Sequential variation of a 78-residue minibinder against a DUF5082 domain-containing protein

The target was a DUF5082 domain-containing protein, and the sequence used may represent one domain of it. The binder was a minibinder of 78 residues.

Target sequence: MTEKELLLRHSALIVKDLFKSLNTVVNKYYKFSDTSYKSEVGTSQYWKSVAGMEQMQLEIEQLLEQLKAMDEITNWNSKLHQDRYKFVEKYSEILTRYEEWEQW
Starting binder sequence: NKSDDDDDDDAIALLKLLLPILPPVKEGIRKGDPIAKEDLEVIESIVQKFANNKPSPEAFFIIAGLMFKIDKIQSKIN

Predicted structure:
Amino acid sequence: MTEKELLLRHSALIVKDLFKSLNTVVNKYYKFSDTSYKSEVGTSQYWKSVAGMEQMQLEIEQLLEQLKAMDEITNWNSKLHQDRYKFVEKYSEILTRYEEWEQW
Amino acid sequence: NKSDDDDDDDAIALLKLLLPILPPVKEGIRKGDPIAKEDLEVIESIVQKFANNKPSPEAFFIIAGLMFKIDKIQSKIN
Repeated sequence: MTEKELLLRHSALIVKDLFKSLNTVVNKYYKFSDTSYKSEVGTSQYWKSVAGMEQMQLEIEQLLEQLKAMDEITNWNSKLHQDRYKFVEKYSEILTRYEEWEQW
Repeated sequence: NKSDDDDDDDAIALLKLLLPILPPVKEGIRKGDPIAKEDLEVIESIVQKFANNKPSPEAFFIIAGLMFKIDKIQSKIN
């Protein structure tokens, strides 16, 4: 039995777990974002919250890459592809807001 | 350096995909499902391959966690 056969057999569970992780990380991102907005710039709390947002963004990107790999493994299953695209659209605002800060 | 970083990221991504598989595999083994037993053997083989290939500290941490969970599953069914 191969690695691909293993992943295919459990693909529904893997994908479910990845989307659950995505939702968790997105919630943490919003918590950090809210804390940073309420914090005075230059304080320890402010900088820790901004760093947390950056870490959550990296984790979201990693999870999306894993979902892309599962999309390839499942031969581009149309529902997984649609759900992945929907998550990318939904979270583009997070990335846009963060990039706005970086551009300045 | 860049090639090493790319190989490590690929390994970490694959190893993380194995984590959600272990609970249903454990349950299948408890129920006597021979497919679940084969799945555990494949998972152990994959993890051992990466363990033997000089893993980064991040990969090593994930590998150690996976091997611990695999060992617990194997020891409890014996």

The site lay mainly on two helical stretches of the target, one running from about Thr2 to Ser21 and the other from Gln62 to Met70. Nonpolar side chains such as Leu6, Leu7, Ile14 and Met70 were interspersed with charged and polar ones, among them Glu3, Arg9, Asp17, Glu65 and Gln66. In the starting model, helix 1 of the binder lay against both stretches: Leu17 met target Leu7, Leu18, Gln66 and Met70, while Ile21 met Leu6, His10 and Ile14. Helix 2 covered the beginning of the first stretch, with Ile43 against Leu6, Ile46 against Glu3, and Asp39 in a salt bridge with target Arg9. Structures and binding outcomes alike were computed from modelled interfaces, and none was measured. Each mutant was compared with the best design so far, called the reference.

1. The first mutant carried the change P20R in helix 1. Pro20 had rested on target Ile14 and Asp17. The P20R variant was predicted to gain affinity, and it became the reference. Arg20 formed a salt bridge with target Asp17, packed against Leu18, and hydrogen-bonded to Ser21 and Gln66. The likely reason was charge: arginine can pair with an acid, whereas proline offers only a small nonpolar surface.

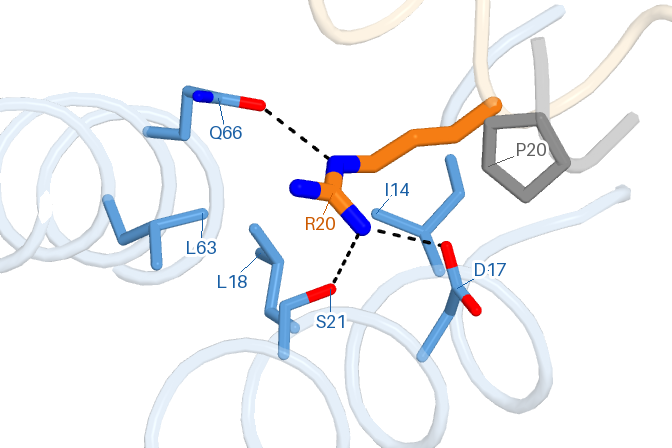
Close-up of P20R, with the old side chain in gray, the new one in orange and target residues Ile14, Asp17, Leu18, Ser21, Leu63 and Gln66 in blue. Each close-up shows one of several predicted models, with close polar atoms joined by dashes; the text goes by what most predictions agree on, which may be fewer bonds.

2. The next change was L17I, one helical turn before Arg20. In the reference, Leu17 packed against target Leu7, Gln66 and Met70. When L17I was tried, binding to the target rose, per model, and the change was carried forward. Ile17 kept Gln66 and Met70 but exchanged Leu7 for Ile14, while binder Leu14 now reached Leu7. Leucine and isoleucine are equal in size and both nonpolar, so the gain presumably came from side-chain shape.

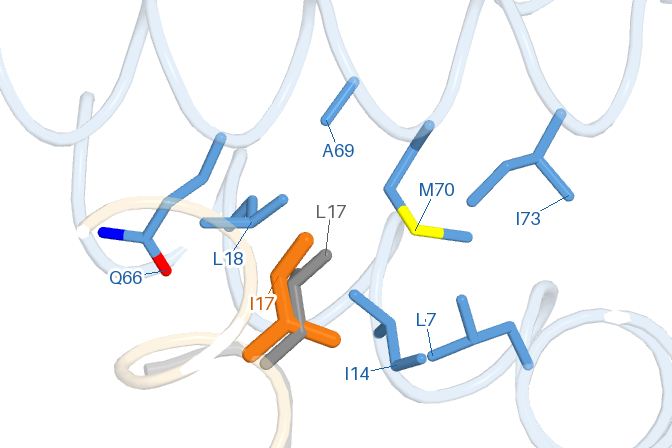
Close-up of L17I, with target residues Leu7, Ile14, Leu18, Gln66, Ala69, Met70 and Ile73 drawn.

3. The change K2L replaced a charged residue with a nonpolar one in the loop near the start of the binder, where Lys2 had no lasting contact with the target. K2L was best thought of as a neutral change for predicted binding, and the reference was retained. Leu2 made no lasting contact either. A hydrogen bond between binder Lys16 and target Gln62 disappeared, without visible cost in the prediction. A residue this remote probably had little to act upon.

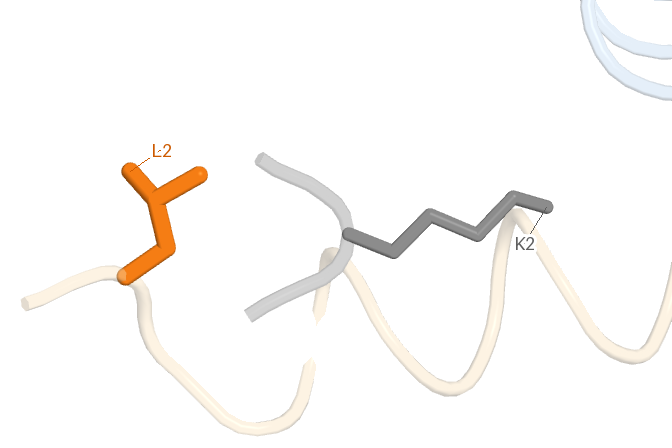
Close-up of K2L, with the old binder laid onto the new pose and no target residue close enough to be drawn.

4. In S45K, a small polar residue of helix 2 became a long, positively charged one. Ser45 had not been in steady contact with the target. What S45K did, according to the model, was leave binding essentially as it was, so the reference stood. Lys45 also found no steady partner, which suggests that its added charge was too far from the target to matter.

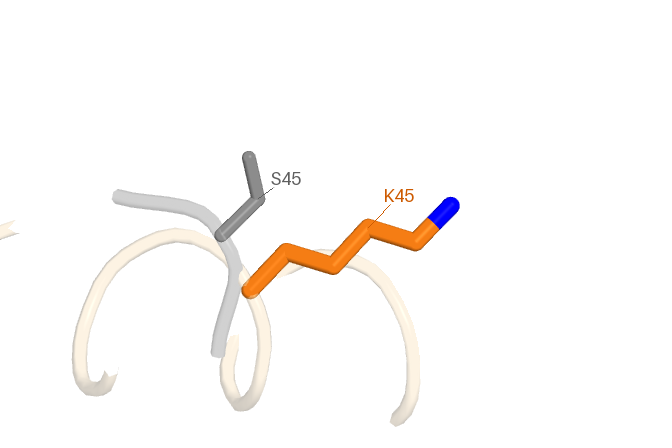
Close-up of S45K, with no target residue close enough to be drawn.

5. The change I17D placed an acid where Ile17 packed against target Ile14, Gln66 and Met70. According to the prediction, the I17D variant bound the target far worse than the reference, and it was set aside. The model gave no reliable placement for this mutant, so no new contacts can be described. A negative charge is poorly suited to a position facing Ile14 and Met70, which probably explains the large loss.

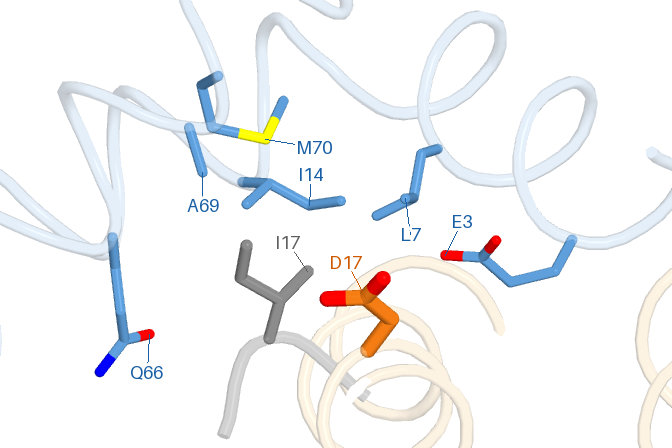
Close-up of I17D, with target residues Glu3, Leu7, Ile14, Gln66, Ala69 and Met70 drawn.

6. The change I46E lay in helix 2, where Ile46 packed against target Glu3. The I46E variant was predicted to lose affinity, and the reference was kept. Glu46 still touched Glu3, but now set one negative charge beside another. Binder Leu14 also lost its contact with target Leu7. Repulsion between the two acids was the simplest explanation.

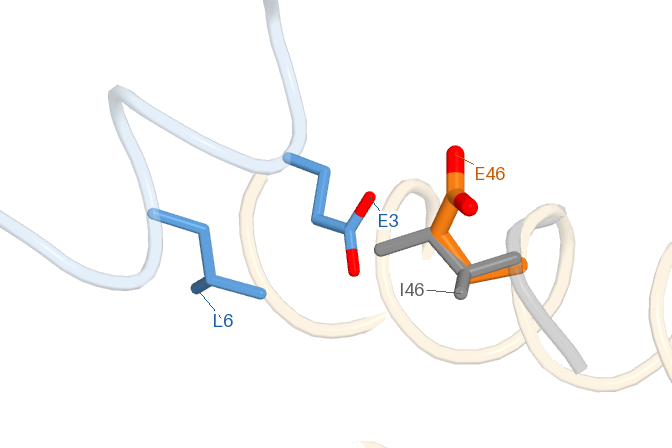
Close-up of I46E, with target residues Glu3 and Leu6 drawn.

7. The change R20K returned to position 20 and exchanged one positively charged residue for another. Arg20 held the salt bridge with target Asp17, the packing on Leu18, and the hydrogen bonds to Ser21 and Gln66. With R20K, binding to the target dropped sharply, per model, and the change was rejected. Lys20 retained only the packing on Leu18, and Ile17 lost its contact with Met70. Positive charge alone was apparently not enough; lysine did not reproduce the polar contacts of arginine.

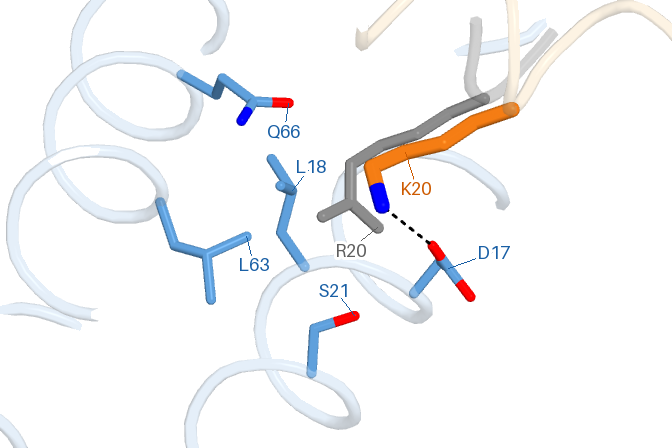
Close-up of R20K, with target residues Asp17, Leu18, Ser21, Leu63 and Gln66 drawn.

8. The change D9R reversed the charge near the beginning of helix 1, where Asp9 sat close to target Glu65, acid against acid. By the prediction, D9R could be thought of as an upgrade to binding, and it entered the reference. Arg9 of the binder packed against Glu65 and formed a salt bridge with it, although it also came near the like-charged target Arg97. The hydrogen bond from Lys16 to Gln62 was lost. Replacing repulsion with attraction at Glu65 plausibly outweighed both drawbacks.

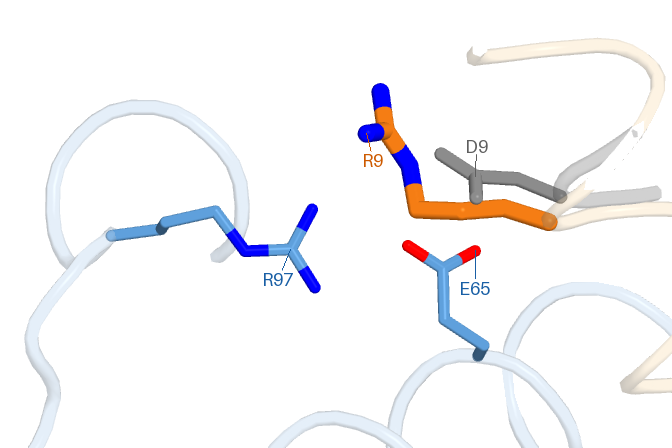
Close-up of D9R, with target residues Glu65 and Arg97 drawn.

9. In A13T, a small nonpolar residue of helix 1 became a slightly larger one with a hydroxyl group. Ala13 had packed against target Glu65 and Gln66. What A13T did, in the prediction, was leave binding much as it was, and the reference was unchanged. Thr13 kept both contacts and added a hydrogen bond to Gln62. That bond brought no predicted benefit, and the contacts do not show why.

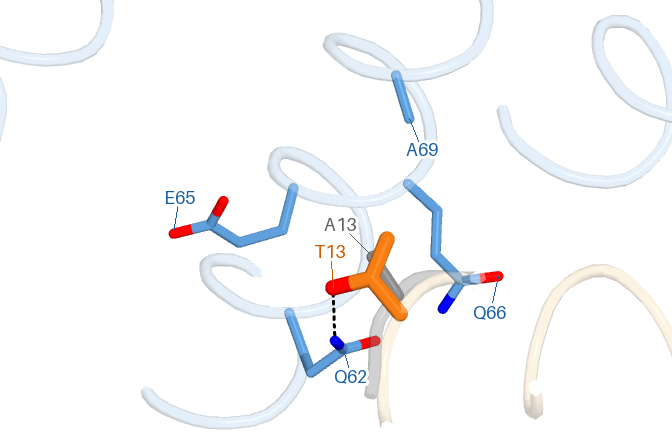
Close-up of A13T, with target residues Gln62, Glu65, Gln66 and Ala69 drawn.

10. The change K16Q removed a positive charge from helix 1, where Lys16 packed against target Gln62 and Gln66. According to the prediction, the K16Q variant bound the target no differently from the reference, which therefore remained in place. Gln16 packed against Gln66 and hydrogen-bonded to it, but no longer touched Gln62. Both partners are uncharged, so losing the charge probably mattered little.

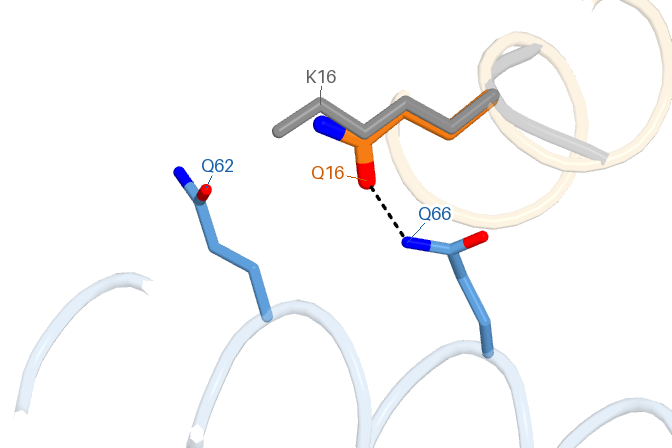
Close-up of K16Q, with target residues Gln62 and Gln66 drawn.

11. The change L18V shortened a nonpolar side chain in helix 1. Leu18 of the binder had made only marginal contact with target Leu6. The L18V variant was predicted to keep its affinity, and the reference was not replaced. Val18 had no lasting contact, while binder Lys49 gained a salt bridge with target Glu3. So slight a contact was probably worth little.

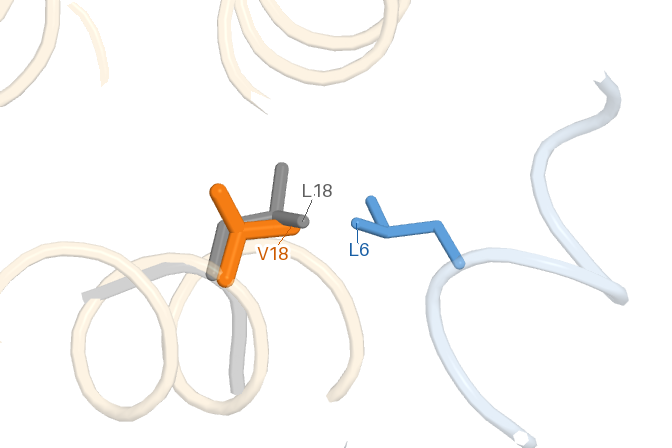
Close-up of L18V, with target residue Leu6 drawn.

12. The change V42M lengthened a nonpolar side chain in helix 2, where Val42 packed against target Thr2 and Leu6. With V42M, binding to the target held steady, per model, and the reference was retained. Met42 kept both neighbors and reached Met1 as well, but Ile21 lost its contact with Leu6. The gain and the loss may have offset each other.

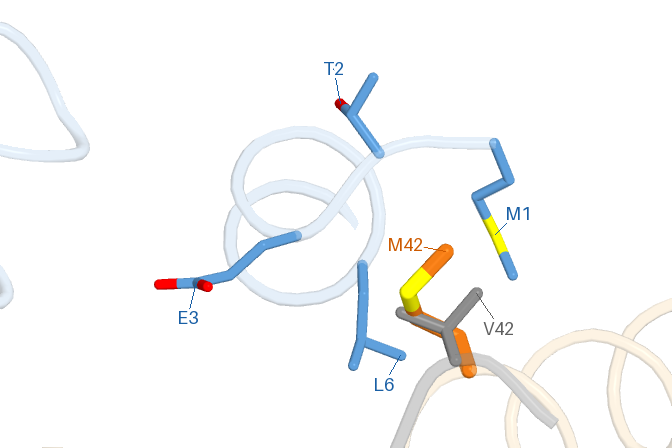
Close-up of V42M, with target residues Met1, Thr2, Glu3 and Leu6 drawn.

13. The change D10E extended an acidic side chain in helix 1 while preserving its charge. Asp10 had lain close to target Glu65, a like-charged neighbor. D10E counted as a neutral change in predicted binding, and the reference stood. Glu10 had no steady contact with the target. Relief from the nearby acid brought no visible gain, so that repulsion was probably weak.

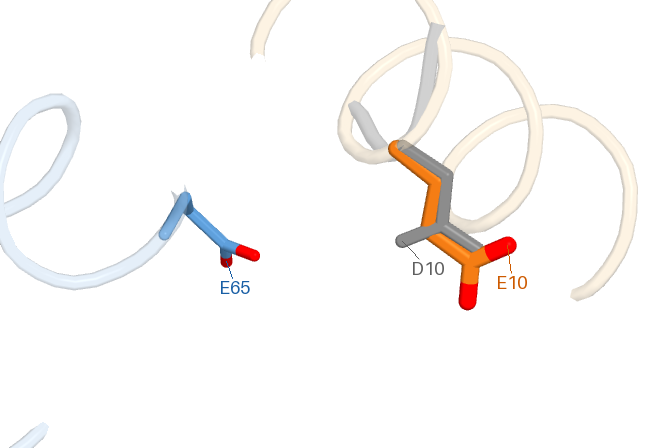
Close-up of D10E, with target residue Glu65 drawn.

14. The change M67Q exchanged a nonpolar residue for a polar one in helix 3, where Met67 did not touch the target steadily. What M67Q did, by the model's estimate, was leave binding about the same, and it was not carried forward. Gln67 made no steady contact either, so its polarity probably had nothing on the target to influence.

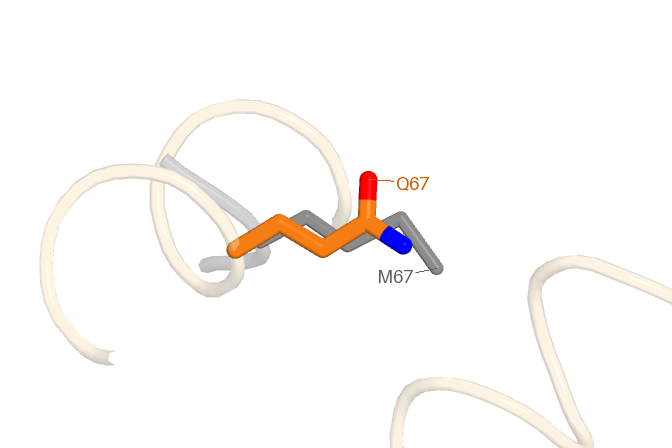
Close-up of M67Q, with no target residue close enough to be drawn.

15. The change R20N put a shorter, uncharged polar residue in place of Arg20, with its salt bridge to target Asp17, packing on Leu18, and hydrogen bonds to Ser21 and Gln66. According to the prediction, the R20N variant bound the target far worse than the reference, which was kept. Asn20 only grazed Leu13 and Asp17, and Lys16 lost its contact with Gln62. Asparagine presumably lacked both the length and the charge to replace arginine.

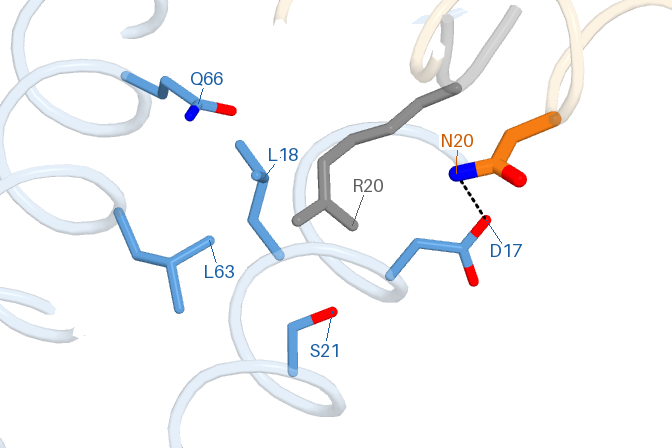
Close-up of R20N, with target residues Asp17, Leu18, Ser21, Leu63 and Gln66 drawn.

16. The change R20H tested an aromatic, more weakly basic residue against the same set of Arg20 contacts. The R20H variant was predicted to lose affinity, though less severely than the lysine and asparagine mutants, and the reference remained. His20 packed against target Asp17 and Leu18 but formed neither the salt bridge nor the hydrogen bonds. The retained packing may have softened the loss.

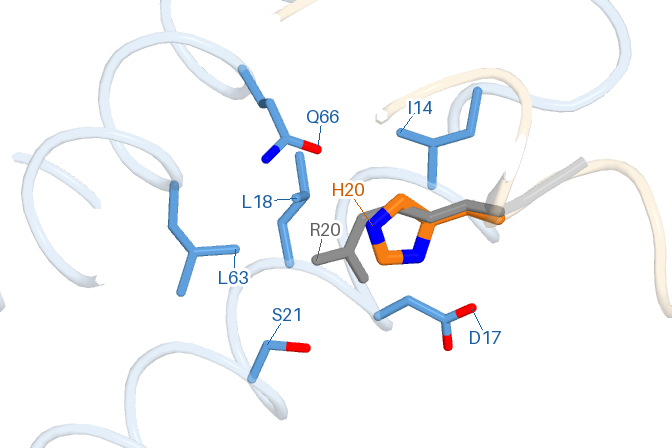
Close-up of R20H, with target residues Ile14, Asp17, Leu18, Ser21, Leu63 and Gln66 drawn.

17. The change I17V trimmed Ile17, which packed against target Ile14, Gln66 and Met70, to a slightly smaller nonpolar residue. With I17V, binding to the target dropped, per model, and the reference was kept. Val17 touched the same three residues, so the list of contacts does not account for the loss. Valine's smaller size may have filled the site less well.

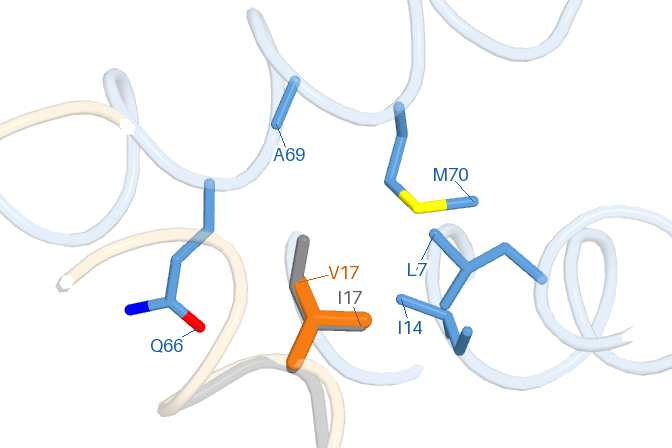
Close-up of I17V, with target residues Leu7, Ile14, Gln66, Ala69 and Met70 drawn.

18. The change R20D reversed the charge at position 20, where Arg20 paired with target Asp17, packed against Leu18, and hydrogen-bonded to Ser21 and Gln66. R20D amounted to a severe downgrade in predicted binding, and it was rejected. Asp20 sat against Asp17 with like charge facing like. Binder residues Arg9 and Ala13 also lost their packing on Glu65. Repulsion in place of the salt bridge was the likely main cause.

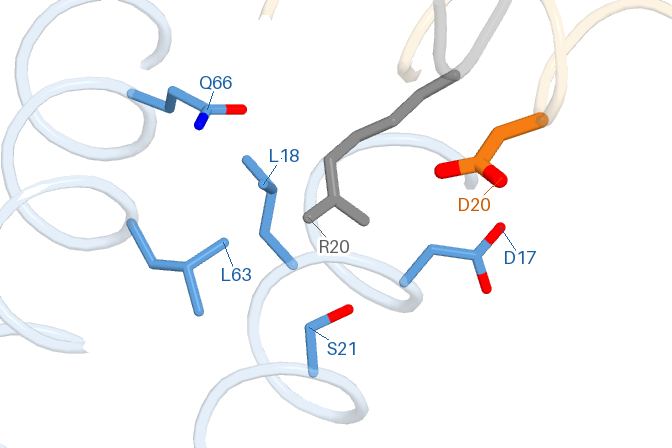
Close-up of R20D, with target residues Asp17, Leu18, Ser21, Leu63 and Gln66 drawn.

The best design overall was therefore the D9R mutant, which also carried P20R and L17I. It was predicted to bind far better than the starting design, and its modelled interface was a confident one.

Final binder sequence: NKSDDDDDRDAIALLKILLRILPPVKEGIRKGDPIAKEDLEVIESIVQKFANNKPSPEAFFIIAGLMFKIDKIQSKIN

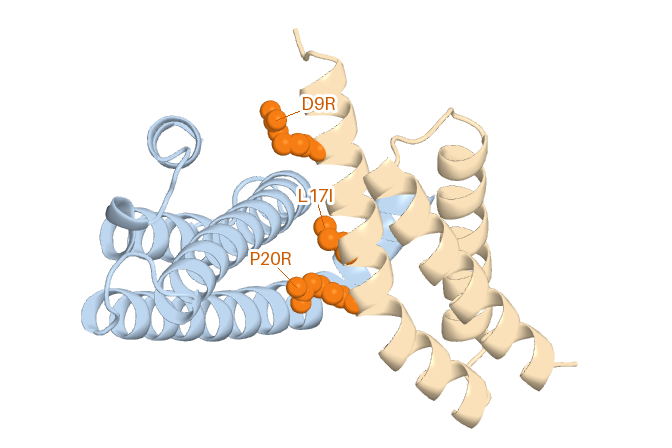
The whole final complex, with the target in pale blue, the binder in pale orange and the side chains that differ from the start shown as orange spheres.

Taken together, the predictions favored a binder whose first helix combined a nonpolar center with positive charge on either side. Position 20 called for arginine, facing target Asp17, Ser21 and Gln66: proline, lysine, histidine, asparagine and aspartate all ranked lower, and only arginine formed the salt bridge. Position 17 favored isoleucine against Ile14, Gln66 and Met70; leucine and valine were weaker, and aspartate was far worse. At position 9, arginine suited target Glu65 better than aspartate did, but with no neutral residue tried, relief of repulsion cannot be separated from the new attraction. In helix 2, position 46 favored isoleucine over glutamate beside target Glu3.

Other positions were more tolerant. The single changes tried at 10, 13, 16, 18 and 42 made little predicted difference, as did those at 2, 45 and 67, which lay out of contact. Ile21, Pro24, Ile35, Asp39 and Ile43 touched the target in the final model but were never varied, so their importance remains untested. The chief thing to avoid, according to these predictions, is an acid in the nonpolar center or directly against target Asp17 or Glu3. Asp39, beside target Arg9, shows that an acid can still be accommodated where its neighbor is basic.